The starting design is an antibody Fv modelled against the cell division protein BolA from Gammaproteobacteria. It lies across an acidic stretch of the target's strands and reaches over to the last helix and the tail beyond it.

Target: MNKPEIAPIDHADITQRIVEQLPGAEVDVEGEDCNATVTVISDRFEGLASVKRQQMVLAGFADVLASGRLHALSVKPYTLAEWNERHTNLVQISL

Starting design: VH: QVQLQQSGPGLVKPSGTLSLTCAVSGASITPYDYLSWVRQSPGRGLEWIGGINIDGNTLYSPSLKSRVTMSVDQPKNQFSLHLTSVTAADTAVYYCAREHITRVYWGQGTLVTVSS VL: DIQLTQSPSSLSVSVGDRVTITCRASQAIEDLLAWYQQKPGKAPKLLLYAADSLKSGVPSRFSGSGSGTDFTLTISSLQPEDFATYYCQHDSLPWFFGGGTKVEIK

Predicted complex (target, then binder):
């Protein structure tokens, strides 16, 4: 049985595109329909300003944003150290 | 599909040790996980007991720090709570929780009663 | 330590009512504020994180607002399944919870 027209981008596809751009990144996707928010943890963000980090993530989505398979993508980019600083005091300093 | 299954005794004698284990299924514990124990007394709110990561780094509630230890058994995909020198004030429903980035998963809860 | 003060401690309301619950932090916590729903005999269920971000699968009648110290959970039109206790939480380890707000049928 033939599949109908291309469905809106799903969360697995969002994750895959980000990991292709940022190998080893940890990605969490939330959202409904054609809108998504991603939390991306990658040490490749080290030393980069927020705008540059967002550009790195969004680079893989131009086609789906143009087609309307994705209407909006909000990007929350962190290094692991930045994520831990915000969300935990469990970090052990190793010297 | 990720599930946290708690196990351990529901009755503990005063001055004894409360011991609970949380088994994670449907995903492995990773370096991105924060693993917590939380308790809730009848008619009271939620109280965080402590947290641990995959590397064994811990942070404990200051009021419980002298009596609490936590551990992770990575091969078994489990983490555990030990609370020593218990009294009636430690009677509560105990929950394990796994925080993975923005997702939080909870165990089913275990009522632990401290009684002679 | 961070103290979270919820108001009110309980509400008596009818189906269809607009419900507003507030949470005030003793010091600024940015947007690191989560909201949980808990029904008797069940574990807490996460509704919102980062003050206003709705978890997938949570009905759109739930919304959150605030940053810094003052936060609000709103249920725009209460449904029968929404009678529960609601907790705010500082979503950074160590965790701190508000005292809870019990939403009851009038």
């Amino acid at each position: 049985m033939n599949k109908p027209e291309i469905a809106p981008i799903d969360h697995a596809d969002i994750t895959q595109r980000i990991v292709e751009q940022l190998p080893g990144a940890e990605v969490d996707v939330e959202g409904e329909d054609c809108n998504a928010t991603v939390t991306v943890i990658s040490d490749r963000f080290e030393g980069l300003a927020s705008v540059k980090r967002q550009q790195m993530v969004l680079a893989g989505f131009a086609d789906v944003l143009a087609s309307g398979r994705l209407h909006a993508l909000s990007v929350k980019p962190y290094t692991l150290a930045e994520w831990n600083e915000r969300h935990t005091n469990l970090v052990q300093i190793s010297l | 599909q990720v599930q946290l299954q708690q196990s351990g005794p529901g009755l503990v004698k005063p001055s004894g040790t409360l011991s609970l284990t949380c088994a994670v299924s449907g995903a492995s514990i990773t370096p991105y996980d924060y693993l917590s124990w939380v308790r809730q007394s009848p008619g009271r709110g939620l109280e965080w007991i402590g947290g641990i990561n995959i590397d064994g780094n811990t942070l404990y509630s200051p009021s419980l720090k002298s009596r609490v230890t936590m551990s992770v058994d990575q091969p078994k995909n489990q983490f555990s709570l030990h609370l020593t020198s218990v009294t009636a004030a430690d009677t509560a429903v105990y929950y394990c929780a796994r925080e993975h980035i923005t997702r939080v998963y909870w165990g089913q809860g275990t009522l632990v009663t401290v009684s002679s | 330590d961070i103290q979270l003060t919820q108001s009110p401690s309980s509400l008596s309301v009818s189906v269809g009512d607009r419900v507003t619950i507030t949470c005030r932090a003793s010091q600024a916590i940015e947007d690191l504020l989560a909201w949980y729903q808990q029904k008797p005999g069940k574990a807490p269920k996460l509704l919102l994180y980062a003050a206003d971000s709705l978890k997938s699968g949570v009905p759109s009648r739930f919304s959150g607002s605030g940053s810094g110290t003052d936060f609000t959970l709103t249920i725009s039109s209460l449904q029968p399944e929404d009678f529960a206790t609601y907790y705010c939480q500082h979503d950074s380890l160590p965790w701190f919870f508000g005292g809870g707000t019990k939403v009851e049928i009038k």

All structures and binding outcomes here are computational estimates, and none has been measured. Numbering runs sequentially along each chain.

On the strands, heavy His100 hydrogen-bonds to target Glu26, heavy Thr102 and Arg103 engage target Asp28, and light Tyr49, Lys55 and Ser56 gather around target Glu30. Heavy Tyr32 and Ile101 sit where strands meet helix. Light Glu30, Asp31 and Leu32 face target Arg86, while light residues 92 to 94 follow the helix end into the tail.

The first design changes heavy leucine 59 to asparagine and heavy threonine 102 to glutamine, and the computed verdict is detrimental. Leu59 rested against target Asn89 and Leu90, and Thr102 hydrogen-bonded to target Asp28. The variant cannot be placed reliably, and neither edit can be blamed alone.

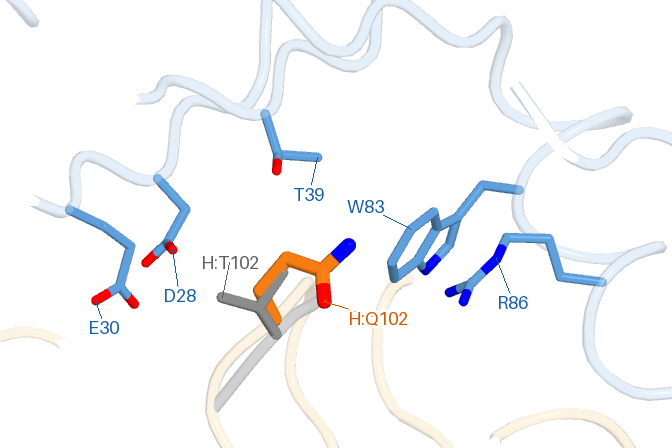
Heavy threonine 102 to glutamine near target Asp28, Thr39 and Trp83, with the old side chain gray, the new one orange and target residues blue. These views use one predicted model apiece and draw its polar contacts as dashes; the discussion ignores those that don't recur across predictions.

With light leucine 32 changed to aspartate, affinity is expected to fall sharply. This CDR-L1 leucine lies against target Arg86 and His87. Aspartate has no dependable modelled position, but it plausibly removes nonpolar cover and crowds more charge beside light Glu30 and Asp31.

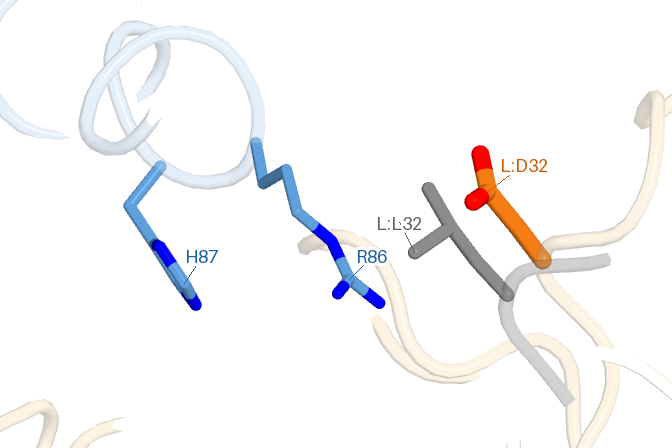
Light leucine 32 to aspartate beside target Arg86 and His87.

Changing heavy threonine 102 to histidine raises predicted binding. This CDR-H3 position gives up its hydrogen bonds to target Asp28, bonds to target Thr39 instead and settles against target Trp83. Contact between aromatic rings may be worth more than the lost bonds. Elsewhere, heavy Tyr34 and light Ser92 gain contacts with target His87. This becomes the working design.

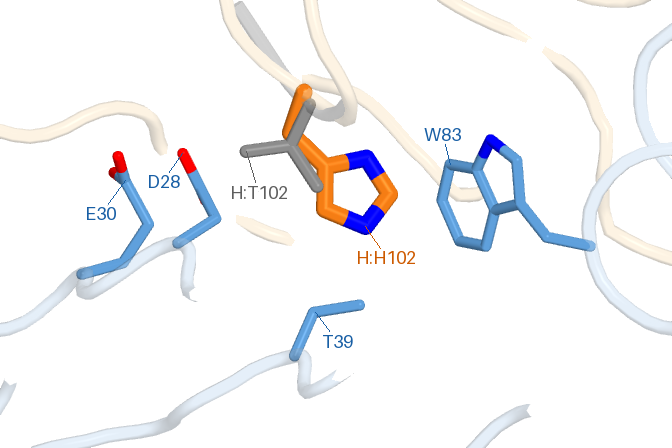
Heavy threonine 102 to histidine among target Asp28, Thr39 and Trp83.

A design with heavy isoleucine 101 to threonine and light leucine 32 to isoleucine has far lower predicted affinity than the working design. Ile101 nestled among target Glu26, Asp28, Thr39, Ile41 and Trp83, and Leu32 covered target Arg86 and His87. No trustworthy complex emerges; a smaller, polar residue at 101 or altered branching at 32 could be responsible.

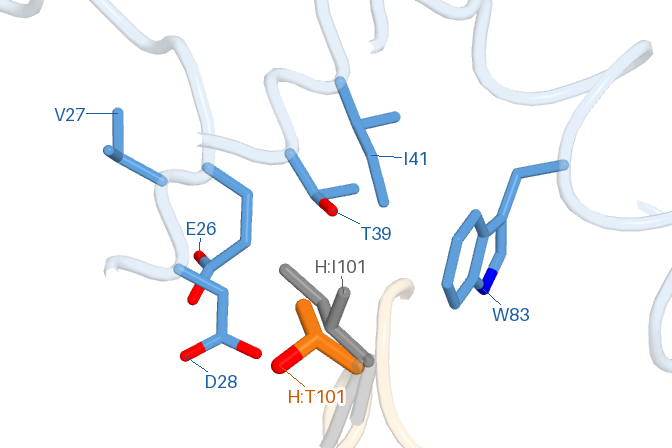
Heavy isoleucine 101 to threonine near target Thr39, Ile41 and Trp83.

With light proline 94 changed to leucine, computed affinity comes out far behind the working design. The proline only grazes target Asn89, and the variant's placement is uncertain, so contacts do not explain the loss. Proline's restricted backbone may hold CDR-L3 in shape.

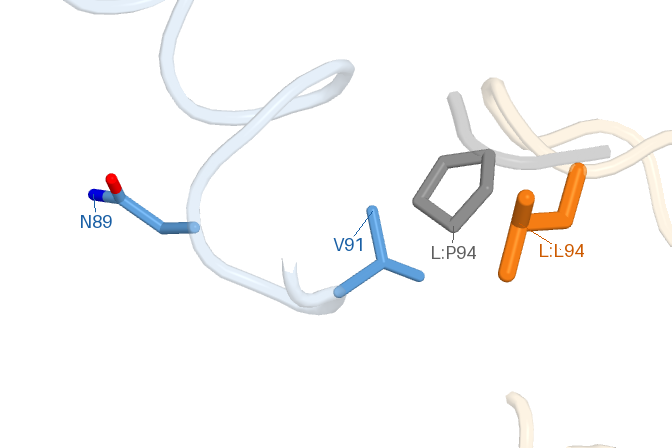
Light proline 94 to leucine beside target Asn89 and Val91.

For light tyrosine 49 to isoleucine, the computed verdict is strongly detrimental. The framework tyrosine leans on target Glu30, whereas isoleucine keeps no lasting contact. Heavy Arg103 also loses its links to target Val29 and Glu30, and light Ser56 its bond to target Gly31, suggesting that the ring organizes the surrounding polar network.

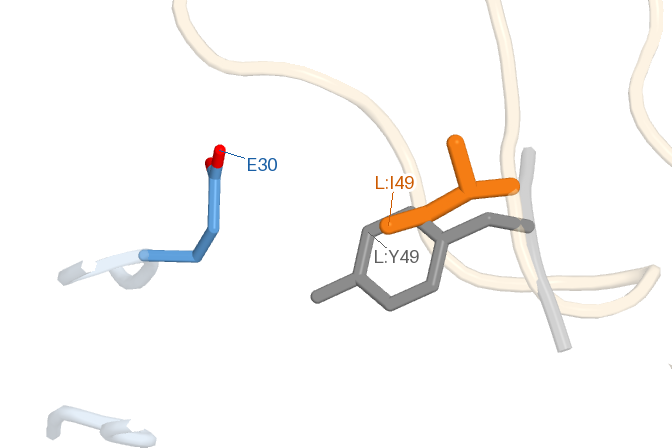
Light tyrosine 49 to isoleucine beside target Glu30.

If the edit is light proline 94 to methionine, affinity is expected to drop steeply. No reliable model shows what replaces the faint contact with target Asn89. A flexible chain fares poorly, as branched leucine does, which fits a structural role for proline.

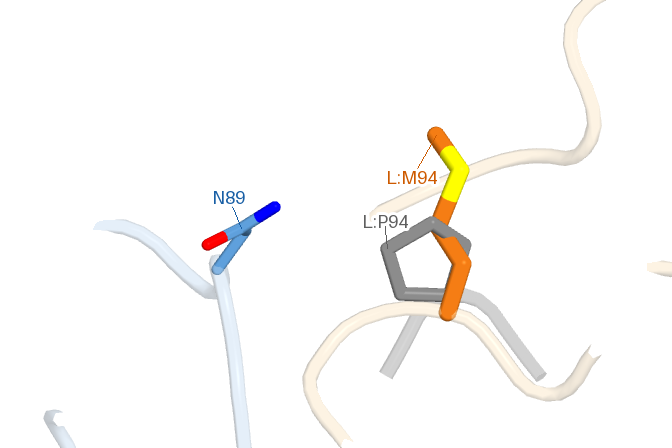
Light proline 94 to methionine near target Asn89, with the variant laid onto the earlier design's pose.

Here heavy asparagine 53 to serine with light aspartate 31 to asparagine greatly lowers predicted binding. Asn53 just brushed target Leu90, while Asp31 formed a salt bridge with target Arg86. The new arrangement is unresolved, though a neutral amide cannot preserve that charge pair.

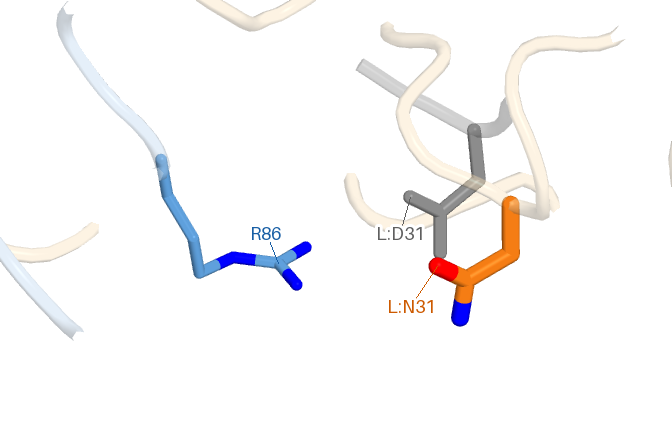
Light aspartate 31 to asparagine beside target Arg86.

With heavy asparagine 53 to serine alone, modelled affinity decreases relative to the working design. This CDR-H2 position loses its slight touch on target Leu90, and heavy Tyr34 and His100 lose close packing with target His87 and Glu26 respectively. Asn53 may support its neighbours. The milder loss suggests that the light Asp31 edit adds harm in the preceding pair.

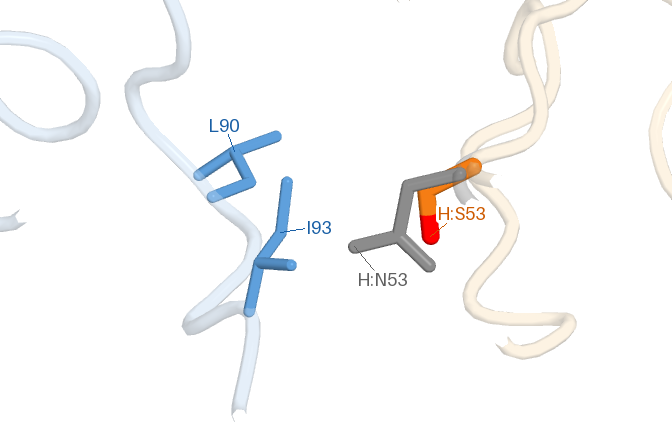
Heavy asparagine 53 to serine near target Leu90 and Ile93.

The predicted affinity of light serine 92 to alanine with light leucine 93 to isoleucine comes out ahead of the working design. Alanine sheds serine's hydrogen bonds to the target backbone at Arg86, His87 and Thr88 but stays against His87. Isoleucine keeps leucine's backbone pairing with target His87 and Asn89 and its contact with target Thr88 and Leu90. The contacts do not explain the gain, although a beta-branched residue may favor an extended backbone. Neither edit is isolated, and both join heavy His102 in the working design.

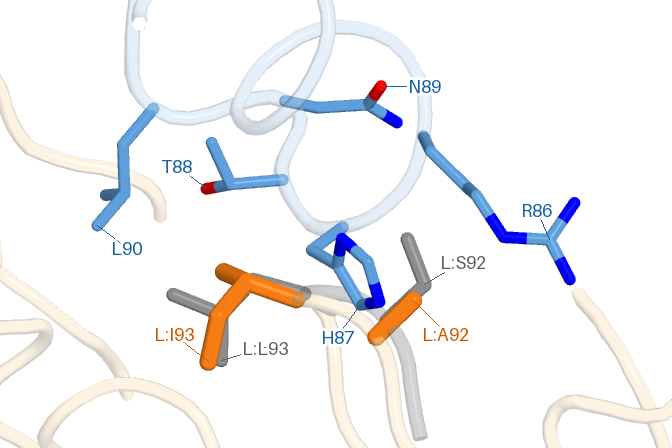
Light serine 92 to alanine and leucine 93 to isoleucine along target Arg86 to Leu90.

Heavy asparagine 53 to glutamine with light proline 94 to phenylalanine is computed to be severely detrimental. Asn53 skimmed target Leu90 and Val91, and Pro94 sat against target Asn89. Both replacements are bulkier, but without a credible model of the complex their effects cannot be traced.

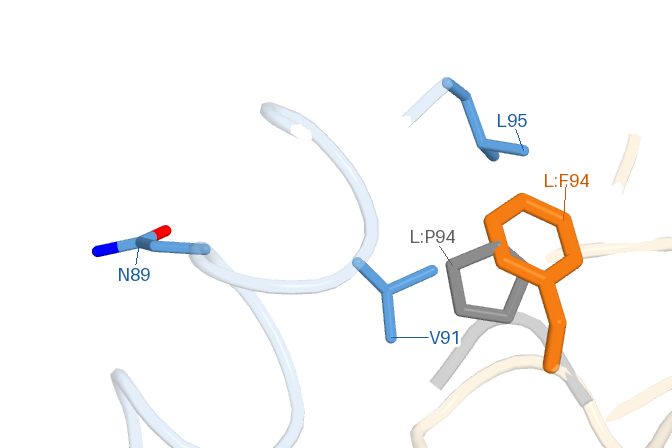
Light proline 94 to phenylalanine near target Asn89, Val91 and Leu95.

On changing heavy asparagine 53 to aspartate and heavy histidine 100 to asparagine, affinity is expected to decrease greatly. Asn53 was at the fringe of the tail, while His100 touched and hydrogen-bonded to target Glu26. The variant's position is unclear. Asparagine may fall short of Glu26, and added negative charge may suit this acidic target poorly.

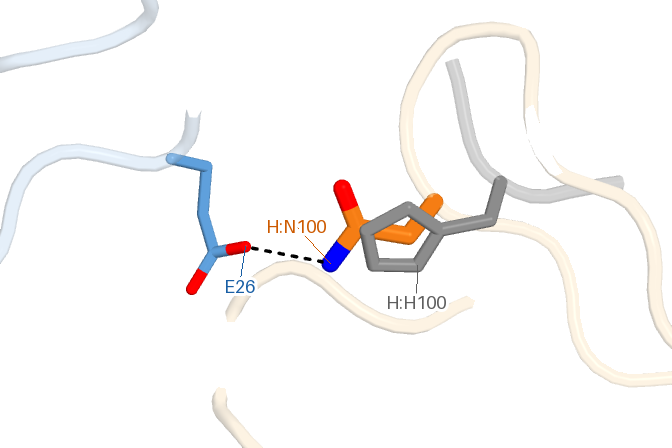
Heavy histidine 100 to asparagine beside target Glu26.

Reverting heavy histidine 102 to threonine sharply lowers predicted binding. The hydrogen bonds to target Asp28 return, and the contact with target Trp83 goes. Histidine no longer bonds to target Thr39 in the working design, so its contact with the tryptophan is the likelier source of its advantage.

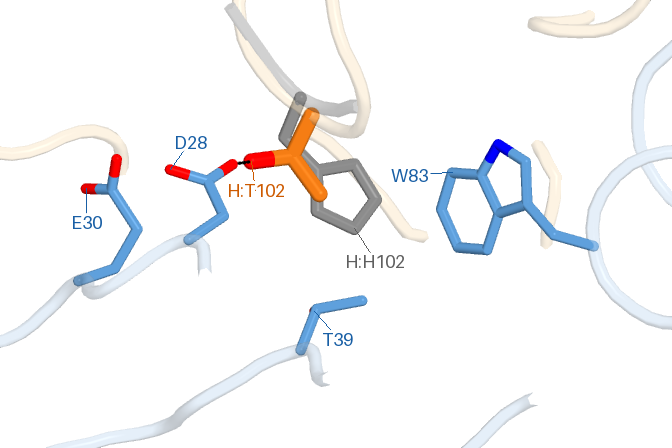
Heavy histidine 102 to threonine among target Asp28, Thr39 and Trp83.

The design carrying light alanine 92 to aspartate has much lower computed affinity than the working design. Alanine fits against target His87, and no firm placement is found for the variant. A carboxylate may be unwelcome near the backbone carbonyls that end the helix, where small, neutral serine and alanine are both accommodated.

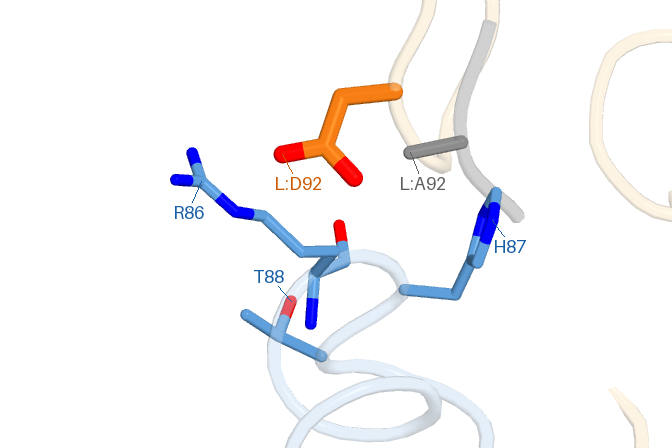
Light alanine 92 to aspartate near target Arg86, His87 and Thr88.

Set against the working design, light proline 94 to threonine comes out far behind in predicted affinity. Proline rested on target Asn89, and threonine's contacts cannot be established. A small polar residue now joins the larger nonpolar ones, pointing to loss of the proline ring as the shared problem.

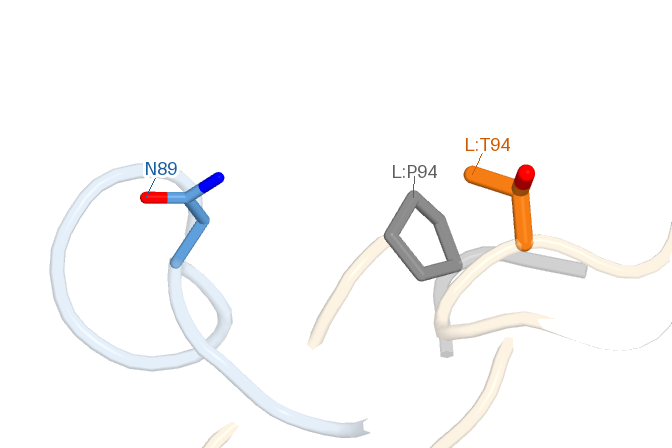
Light proline 94 to threonine beside target Asn89.

For light aspartate 91 to threonine with light isoleucine 93 to asparagine, the modelled verdict is highly detrimental. Position 91 stays marginal, near target His87. Asn93 hydrogen-bonds to target Asn89 but forfeits the backbone pairing and the contact with target Thr88 and Leu90. Light Glu30 also loses its salt bridge to target Arg86. The tail seems to slip out of alignment, though either edit could contribute.

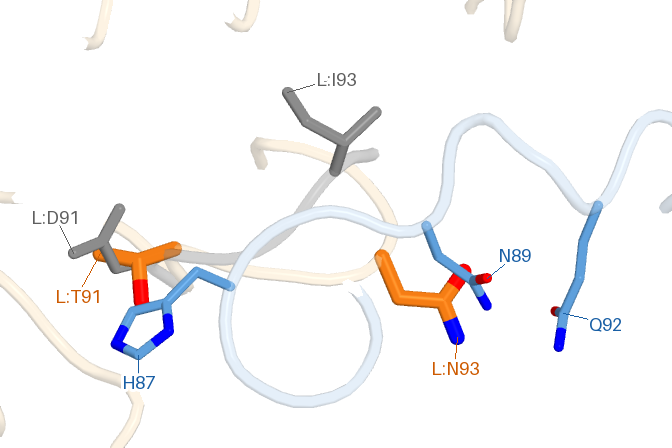
Light isoleucine 93 to asparagine and aspartate 91 to threonine near target His87, Asn89 and Gln92, with the old binder laid onto the new pose.

Given heavy isoleucine 101 to methionine and light tyrosine 49 to arginine, affinity is expected to fall a long way. Ile101 filled the space by target Ile41 and Trp83, and Tyr49 lay against target Glu30. Methionine stays nonpolar and arginine could pair with glutamate, yet no convincing complex results. Shape may matter at either site.

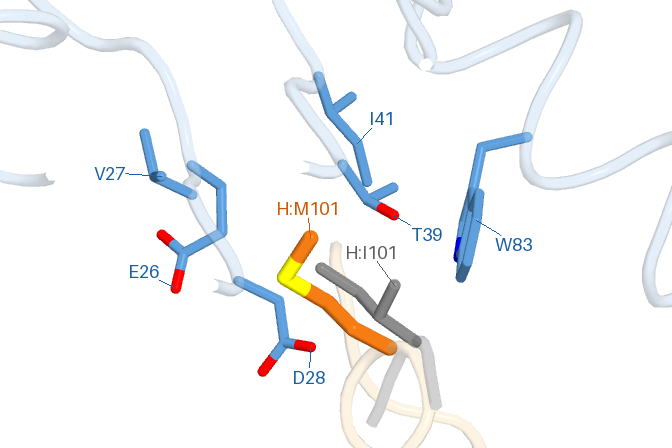
Heavy isoleucine 101 to methionine near target Thr39, Ile41 and Trp83.

Here heavy arginine 103 to lysine raises predicted binding. Lysine keeps the salt bridge to target Asp28 and the hydrogen bond to the backbone of target Val29, and adds a salt bridge to target Glu30 that arginine lacks in the working design. Its compact charged tip may fit better between the acids. The edit is kept.

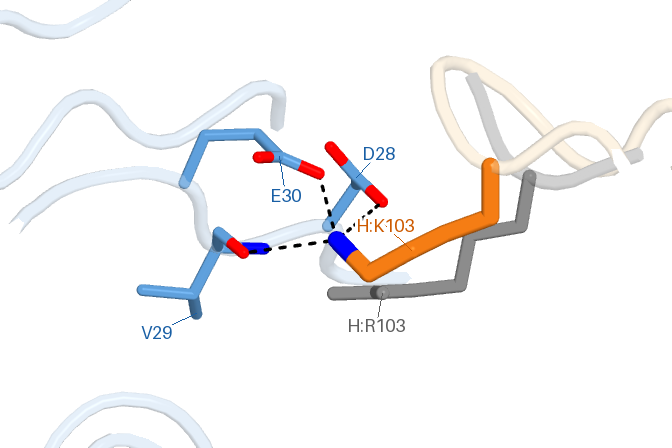
Heavy arginine 103 to lysine beside target Asp28, Val29 and Glu30.

The best design overall combines heavy His102 and Lys103 with light Ala92 and Ile93. It is predicted to bind far better than the start, and its interface is modelled with confidence.

Final design: VH: QVQLQQSGPGLVKPSGTLSLTCAVSGASITPYDYLSWVRQSPGRGLEWIGGINIDGNTLYSPSLKSRVTMSVDQPKNQFSLHLTSVTAADTAVYYCAREHIHKVYWGQGTLVTVSS VL: DIQLTQSPSSLSVSVGDRVTITCRASQAIEDLLAWYQQKPGKAPKLLLYAADSLKSGVPSRFSGSGSGTDFTLTISSLQPEDFATYYCQHDAIPWFFGGGTKVEIK

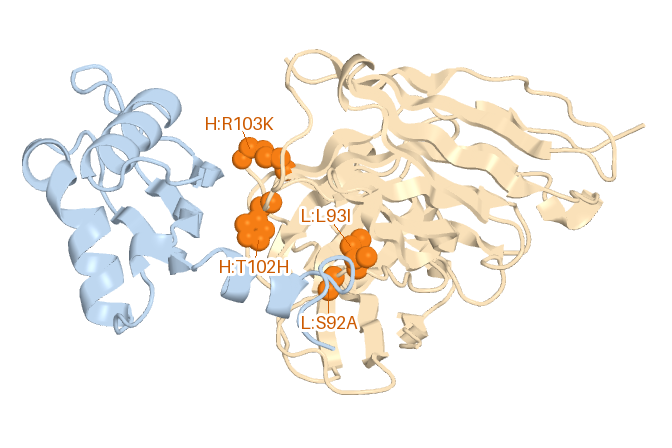
The whole final complex, with the target pale blue, the binder pale orange and side chains that differ from the start as orange spheres.

Along the target's acidic strand, the predictions favor hydrogen-bond donors and positive charge: histidine at heavy 100 for target Glu26, lysine at heavy 103 between target Asp28 and Glu30, and light Tyr49, Lys55 and Ser56 around that same Glu30. Beside target Trp83 they favor branched, nonpolar isoleucine at heavy 101 and a histidine ring at heavy 102, even at the cost of hydrogen bonds.

At the helix and tail, they favor acids at light 30 and 31 and leucine at light 32 around target Arg86, then a small neutral residue at light 92, a branched nonpolar one at 93 with its backbone paired to the target, and proline at 94. Heavy Tyr32 and Tyr34 also line the interface, though no edit tests them.

The predictions argue against replacing light Pro94, removing the ring at light 49, placing aspartate at light 32 or 92, or disturbing heavy Asn53. Support for keeping heavy His100, heavy Ile101 and light Asp31 is less direct, since each changes only alongside another edit. Light Pro94 and heavy Asn53 show that a residue with little target contact is not necessarily free to change.